Engineer: The target is a DUF1844 domain-containing protein from unclassified Candidatus Omnitrophota.

Target sequence: MFISSLSMQAMIAMGKLQNPVTNKTEKNMGQAKYLIDTLGILKEKTKGNLDKDEESILEDSLFNLRMAYVEEKEK

Starting nanobody, numbered sequentially rather than by an antibody scheme: QVQLVESGGGLVQPGRSLRLSCAASGYRGRILIMAWYRQAPGKQRELVASIDYGGTANYADSVKGRFTISRDNGKNTVYLQMNSLKPEDTAVYYCNVLPRNYWGQGTQVTVSS

Predicted structure:
């Protein structure tokens, strides 16, 4: 749940999802980076304390969010 | 290469139902968000429904109570059950996956008497 929320907010910040409050697509790449970096810190802080499914979800989320960030930034 | 294959569109009468499917292949890792968008002629594309990997769904106000989004994570497939269809639901429906933003080609849904 918490990882899903941060991932959602990062995607909204990259302009990939509409903001559900404003119904507008808004882009703030600085906030996107902050949120993705926060997930990275979460991965390090929870190392050894997640089950295999949780670890896999976090790893997959970070990989795809970081790739999406780089792709969007390079536009 | 990532491919999104949509199916289930068609012509139906008002009050009837359709079920859309979209299967994703070639996507590396987990698809965090699967979503349906629609675009009617002369209008902007709008989000209809989205669902995260854990099954939490969000809906546009115009479809709440009539449409249900679901996903099968084993098949990387998202579904949209569309009940009580109205002429206003007429549009091309697009499948979308995130965060690596890919789109399907769209499937036409036409609701007409």
């Amino acid at each position: 749940m918490f990882i899903s929320s941060l991932s959602m907010q990062a995607m909204i910040a990259m302009g990939k999802l509409q903001n559900p409050v404003t119904n507008k697509t808004e882009k703030n790449m600085g906030q996107a980076k902050y949120l993705i970096d926060t997930l990275g810190i979460l991965k390090e802080k929870t190392k050894g304390n997640l089950d295999k499914d949780e670890e896999s979800i976090l790893e997959d989320s970070l990989f795809n969010l970081r790739m999406a960030y780089v792709e969007e930034k390079e536009k | 290469q990532v491919q999104l294959v949509e199916s289930g569109g068609g012509l139906v009468q008002p009050g009837r139902s359709l079920r859309l499917s979209c299967a994703a292949s070639g996507y590396r890792g987990r698809i965090l968000i699967m979503a349906w968008y629609r675009q009617a002629p002369g209008k902007q594309r709008e989000l209809v429904a989205s669902i995260d990997y854990g099954g939490t769904a969000n809906y546009a106000d115009s479809v709440k109570g009539r449409f249900t989004i679901s996903r099968d994570n084993g098949k990387n497939t998202v579904y949209l059950q569309m009940n009580s269809l109205k002429p206003e639901d007429t549009a091309v429906y697009y499948c979308n996956v995130l965060p690596r933003n890919y789109w399907g080609q769209g499937t036409q849904v036409t609701v007409s008497s």

Analyst: All structures and binding outcomes here are computed predictions, not measurements.

Engineer: Characterise the binding outcome of the nanobody mutations R28→M + P99→Y.

Analyst: Impaired binding is predicted. In CDR1, R28 lies against target F63, its backbone hydrogen-bonding to target N64. In CDR3, P99 nestles against target M11, N64 and L65. Tyrosine may crowd that spot, but the variant cannot be placed reliably, and neither mutation is isolated. The starting design remains our reference.

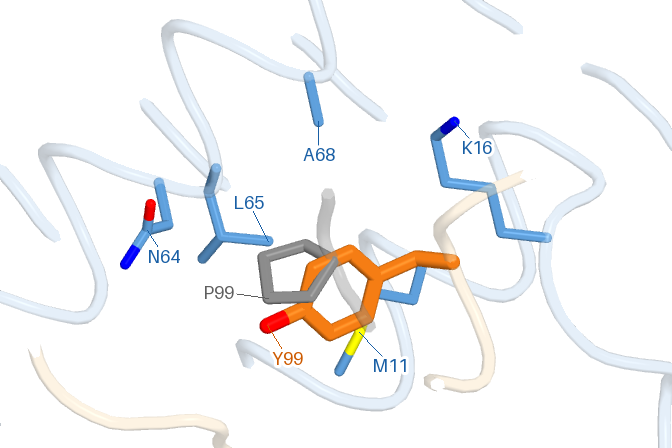
P99→Y overlaid on the reference pose near target M11, N64 and L65, with the old side chain gray, the new one orange and target residues blue. Only one of the repeated predictions is pictured each time, with dashes for its possible hydrogen bonds; the text goes by what most predictions agree on, which may be fewer bonds.

Engineer: Compared with the reference, does R30→S improve binding?

Analyst: No, predicted binding is on a par, so we keep arginine. It contacts target S56 and I57 and forms a salt bridge with target D60. Serine contacts only D60, hydrogen-bonding through backbone and side chain, which suggests the salt bridge is dispensable.

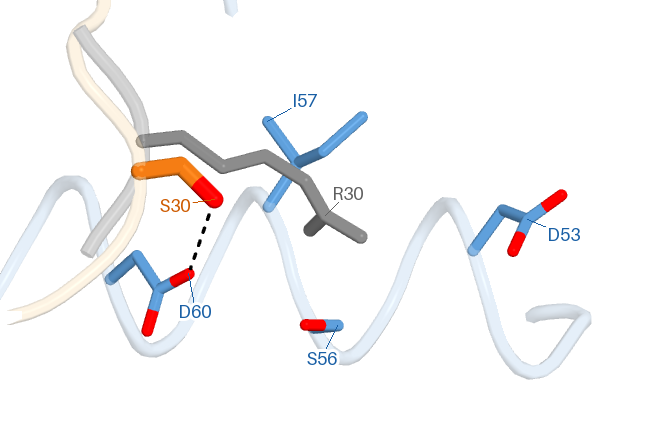
R30→S beside target S56, I57 and D60.

Engineer: What happens if we go with R28→H?

Analyst: Modelled binding is roughly unchanged, and the reference stays. Histidine gives up the packing against target F63 and the backbone hydrogen bond to target N64, which it only grazes. Those contacts apparently contribute little.

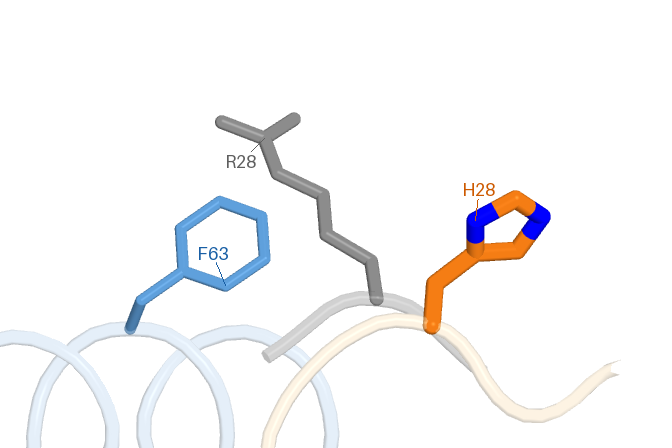
R28→H beside target F63.

Engineer: L98→Y would impair recognition of the target. True?

Analyst: True, according to the prediction. This CDR3 leucine fits against target M11, K16 and L17. The variant has no dependable pose, but a larger, rigid ring may fit that mostly nonpolar patch poorly.

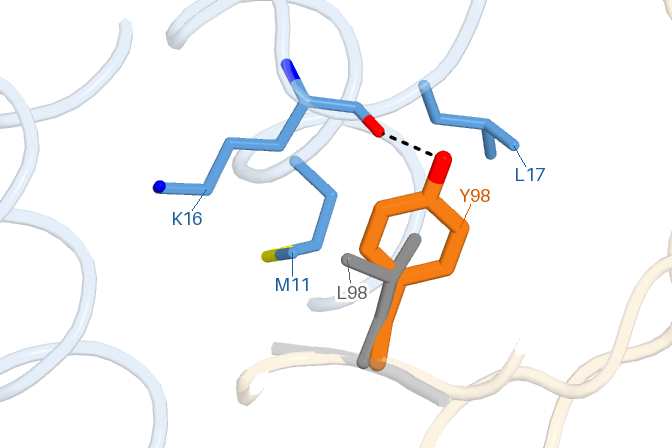
L98→Y among target M11, K16 and L17.

Engineer: Characterise the outcome of I33→F + R100→G.

Analyst: Weaker predicted binding. I33 in CDR1 covers target M8, M11 and L17. R100 in CDR3 stretches along target N64, M67 and A68 to a salt bridge with E71. Glycine cannot supply those side-chain contacts, though with two mutations and an uncertain pose, the cause stays open.

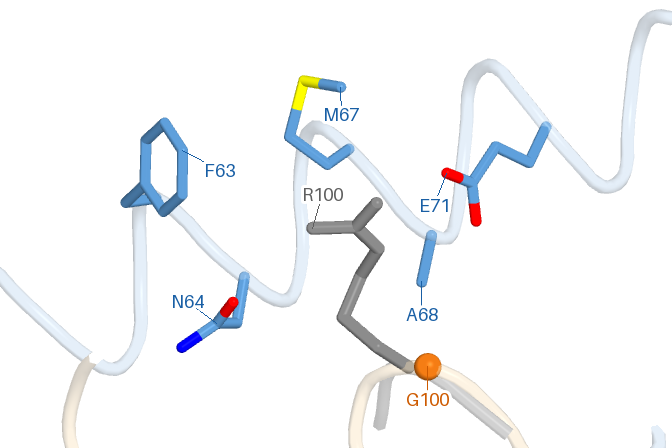
R100→G overlaid on the reference pose near target N64, M67 and E71.

Engineer: Does I33→M + R100→Y bind better than the reference?

Analyst: No, computed binding declines, and the new contacts are unresolved. Methionine keeps binder position 33 hydrophobic, whereas tyrosine lacks the charge that pairs with target E71. That makes losing R100 a plausible cause.

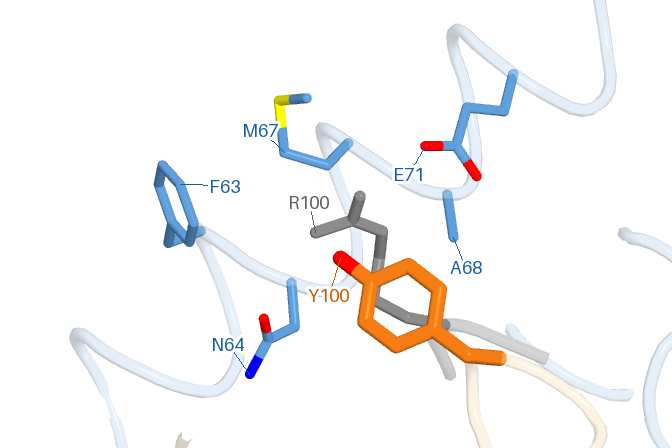
R100→Y near target N64, M67 and E71.

Engineer: What happens with R30→E + L98→A?

Analyst: Binding is predicted to weaken, with no trustworthy placement. Glutamate would put a negative charge beside target D60, arginine's former partner. Alanine would shrink the hydrophobic contact with target M11 and L17. Either could hurt.

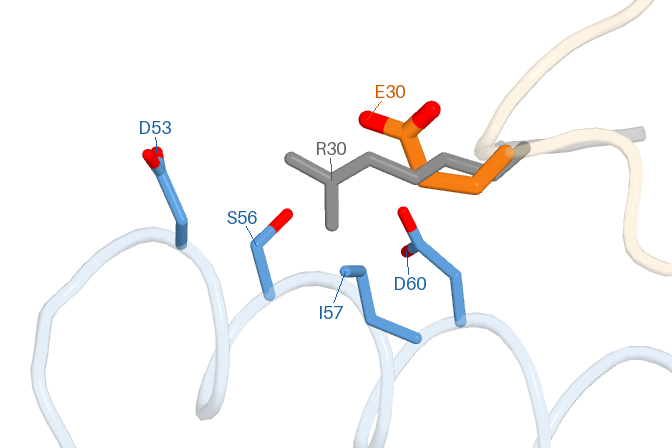
R30→E near target D53, S56 and D60.

Engineer: Y27→P + I33→S + R100→Y would impair recognition. True?

Analyst: True, poorer recognition is expected. Binder Y27 only brushes target N64, but proline could reshape CDR1. Serine would bring a small polar group to target M8, M11 and L17, and the salt bridge to target E71 would go. No clear pose distinguishes these explanations.

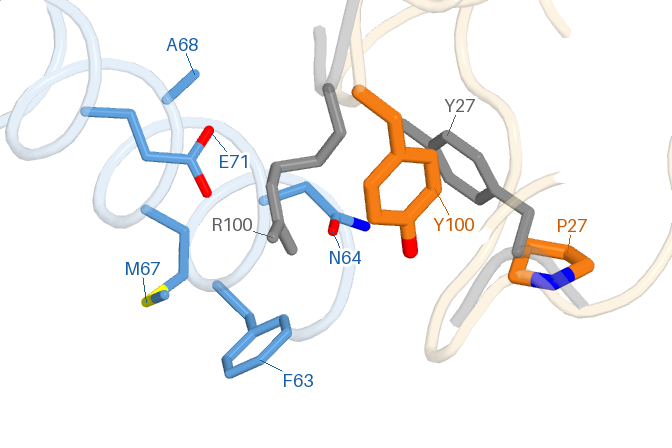
R100→Y and Y27→P overlaid on the reference pose near target F63, N64 and E71.

Engineer: Characterise the binding outcome of G29→R + R30→H + I33→F.

Analyst: Improved binding is predicted, making this the new reference. Where glycine hardly reaches the target, R29 lies against target F63 and forms a salt bridge with D60. H30 hydrogen-bonds to target S56 and D60, while F33 keeps isoleucine's hydrophobic partners. Elsewhere, binder R100 gains a hydrogen bond to target N64, and binder R28 loses its contacts with target F63 and N64. Filling position 29 may help, but no single mutation can take the credit.

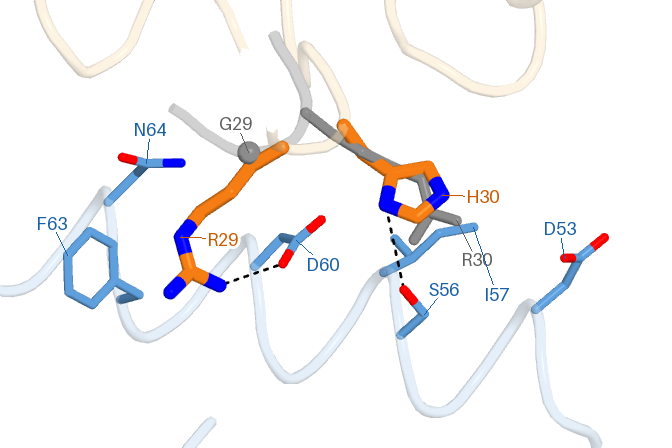
R30→H and G29→R beside target S56, D60 and F63.

Engineer: Against this new reference, does L98→Y improve binding?

Analyst: No, modelled binding declines again. Leucine still rests on target M11, K16 and L17, and the tyrosine variant again has no reliable pose. The same result in two backgrounds suggests this patch prefers leucine's size and shape.

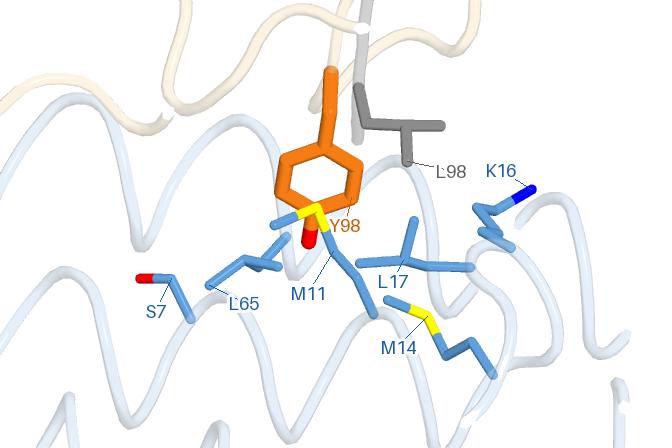
L98→Y overlaid on the reference pose near target M11, K16 and L17.

Engineer: What happens if we choose R29→Y + R100→H?

Analyst: Predicted binding gets weaker. The two arginines pair with target D60 and E71 respectively, and neither tyrosine nor a mostly neutral histidine replaces that charge. The variant's contacts are uncertain, so this comparison cannot say which loss matters.

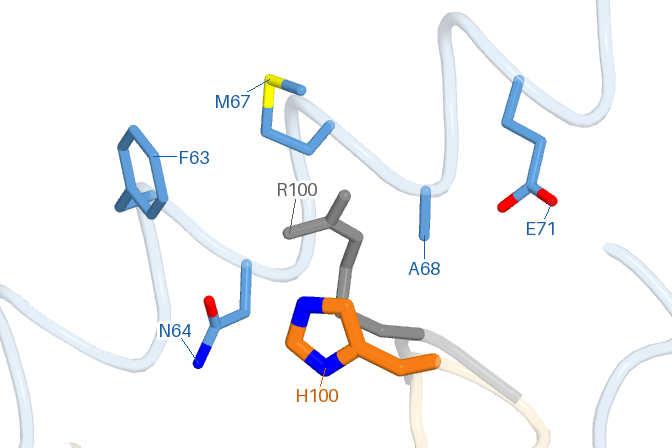
R100→H near target N64, M67 and E71.

Engineer: P99→Q would impair recognition. True?

Analyst: True, recognition is predicted to suffer. Proline sits against target M11, N64, L65 and A68 and restricts the CDR3 backbone. Flexible, polar glutamine may sacrifice both fit and loop shape, although its placement is unclear.

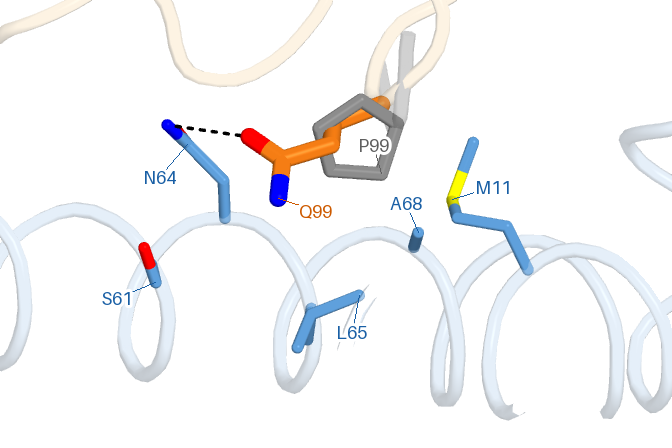
P99→Q among target M11, N64, L65 and A68.

Engineer: Characterise the outcome of L98→R + P99→Q + R100→H.

Analyst: Greatly impaired binding is predicted, with no credible pose. The original trio spans the target from M11 and L17 across to E71. Putting charged and polar groups on nonpolar surface while removing the salt-bridging arginine probably compounds the damage.

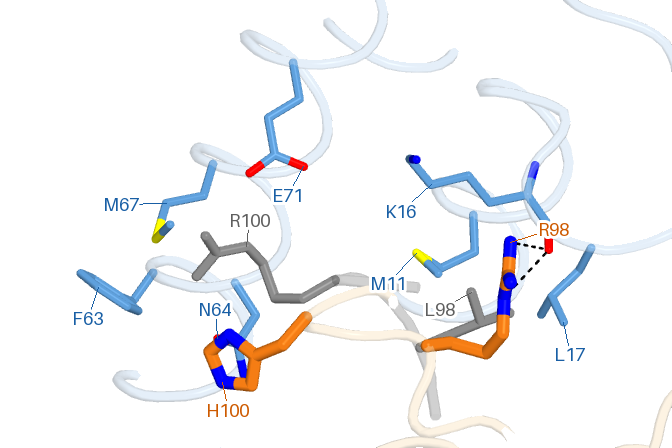
R100→H and L98→R near target M11, K16, L17 and E71.

Engineer: Does R29→Y + F33→Y improve on the reference?

Analyst: Yes, computed binding improves, and this becomes the reference. Y29 gives up the salt bridge but lies across target D60, F63 and now N64. Y33 retains target M11 and L17 while losing M8. These contacts don't clearly explain the gain. Still, Y29 is tolerated here, which points toward R100→H as the problem in their earlier pairing.

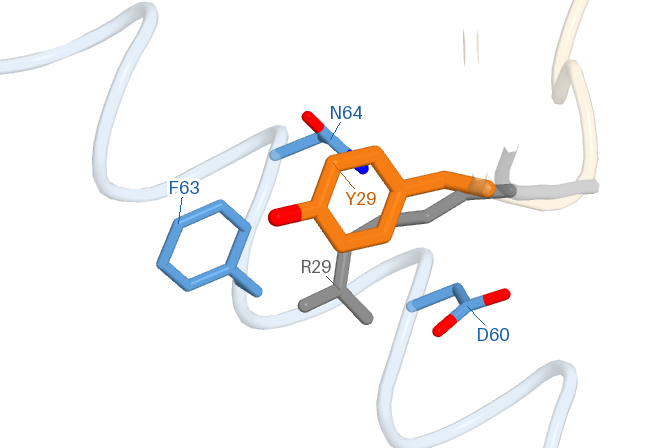
R29→Y against target D60, F63 and N64.

Engineer: What happens with P99→K + R100→Y + N101→R?

Analyst: Expected binding gets much weaker, and the pose is uncertain. Both proline, nestled against target M11 and L65, and the arginine paired with target E71 are replaced. Binder N101 just skims target K16, where arginine could add charge repulsion. Their separate effects are unknown.

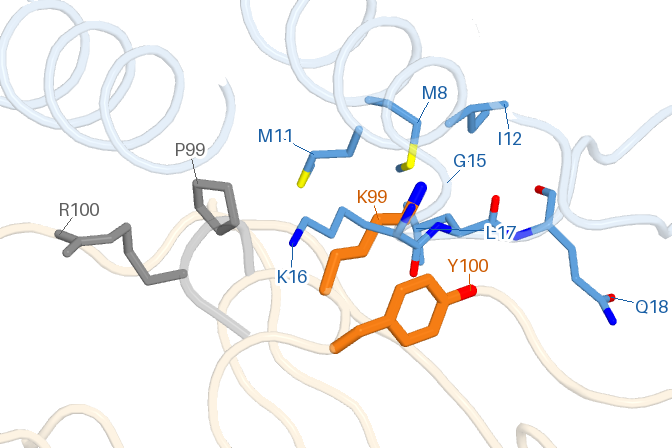
P99→K and R100→Y overlaid on the reference pose, with target M11, K16 and L17.

Engineer: D52→M would impair recognition. True?

Analyst: Not true; recognition is predicted to improve, and the mutation is kept. This CDR2 aspartate scarcely meets target S4, whereas methionine packs against both S4 and M8. Extending the hydrophobic contact apparently outweighs the losses elsewhere: binder L32 leaves target S61 and L65, and binder P99 leaves target A68.

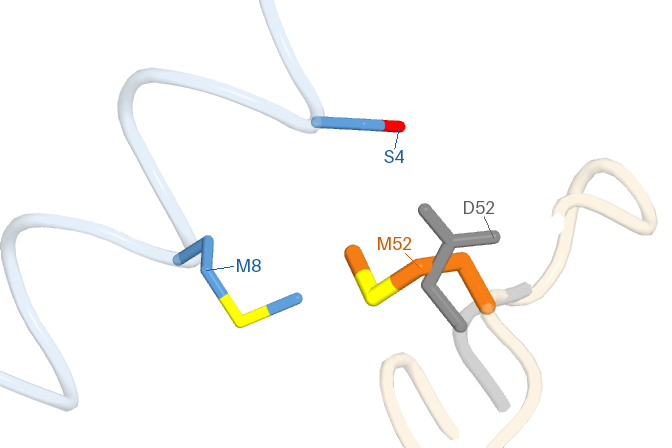
D52→M beside target S4 and M8.

Engineer: Which design comes out best overall?

Analyst: The one carrying G29→Y + R30→H + I33→Y + D52→M. Its predicted binding is far better than the starting design's, though confidence in the interface is moderate.

Final sequence: QVQLVESGGGLVQPGRSLRLSCAASGYRYHILYMAWYRQAPGKQRELVASIMYGGTANYADSVKGRFTISRDNGKNTVYLQMNSLKPEDTAVYYCNVLPRNYWGQGTQVTVSS

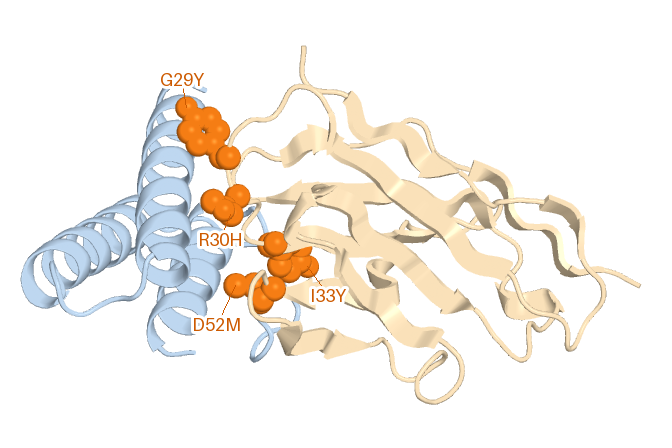
The final complex, with the target pale blue, the binder pale orange and side chains that differ from the start as orange spheres.

Engineer: What does this target want from a binder?

Analyst: The predictions favor hydrophobic coverage around target M8, M11 and L17, supplied by binder L32, Y33, M52 and L98, with Y33 reaching M8 in the final model. In CDR3, they favor leucine at 98, compact proline at 99, and a long, positive arginine at 100 reaching target E71.

Along the target helix from S56 to N64, they favor an aromatic side chain at binder position 29 and hydrogen bonding from position 30, with no apparent need for a salt bridge to target D60. Binder Y27 adds a hydrogen bond to target N64, and binder Y53 rests on target I57.

They argue against tyrosine at binder position 98 and glutamine at 99. Every variant replacing R100 also has weaker predicted binding, though always alongside other mutations, so the safest choice is to leave binder positions 98 to 100 intact.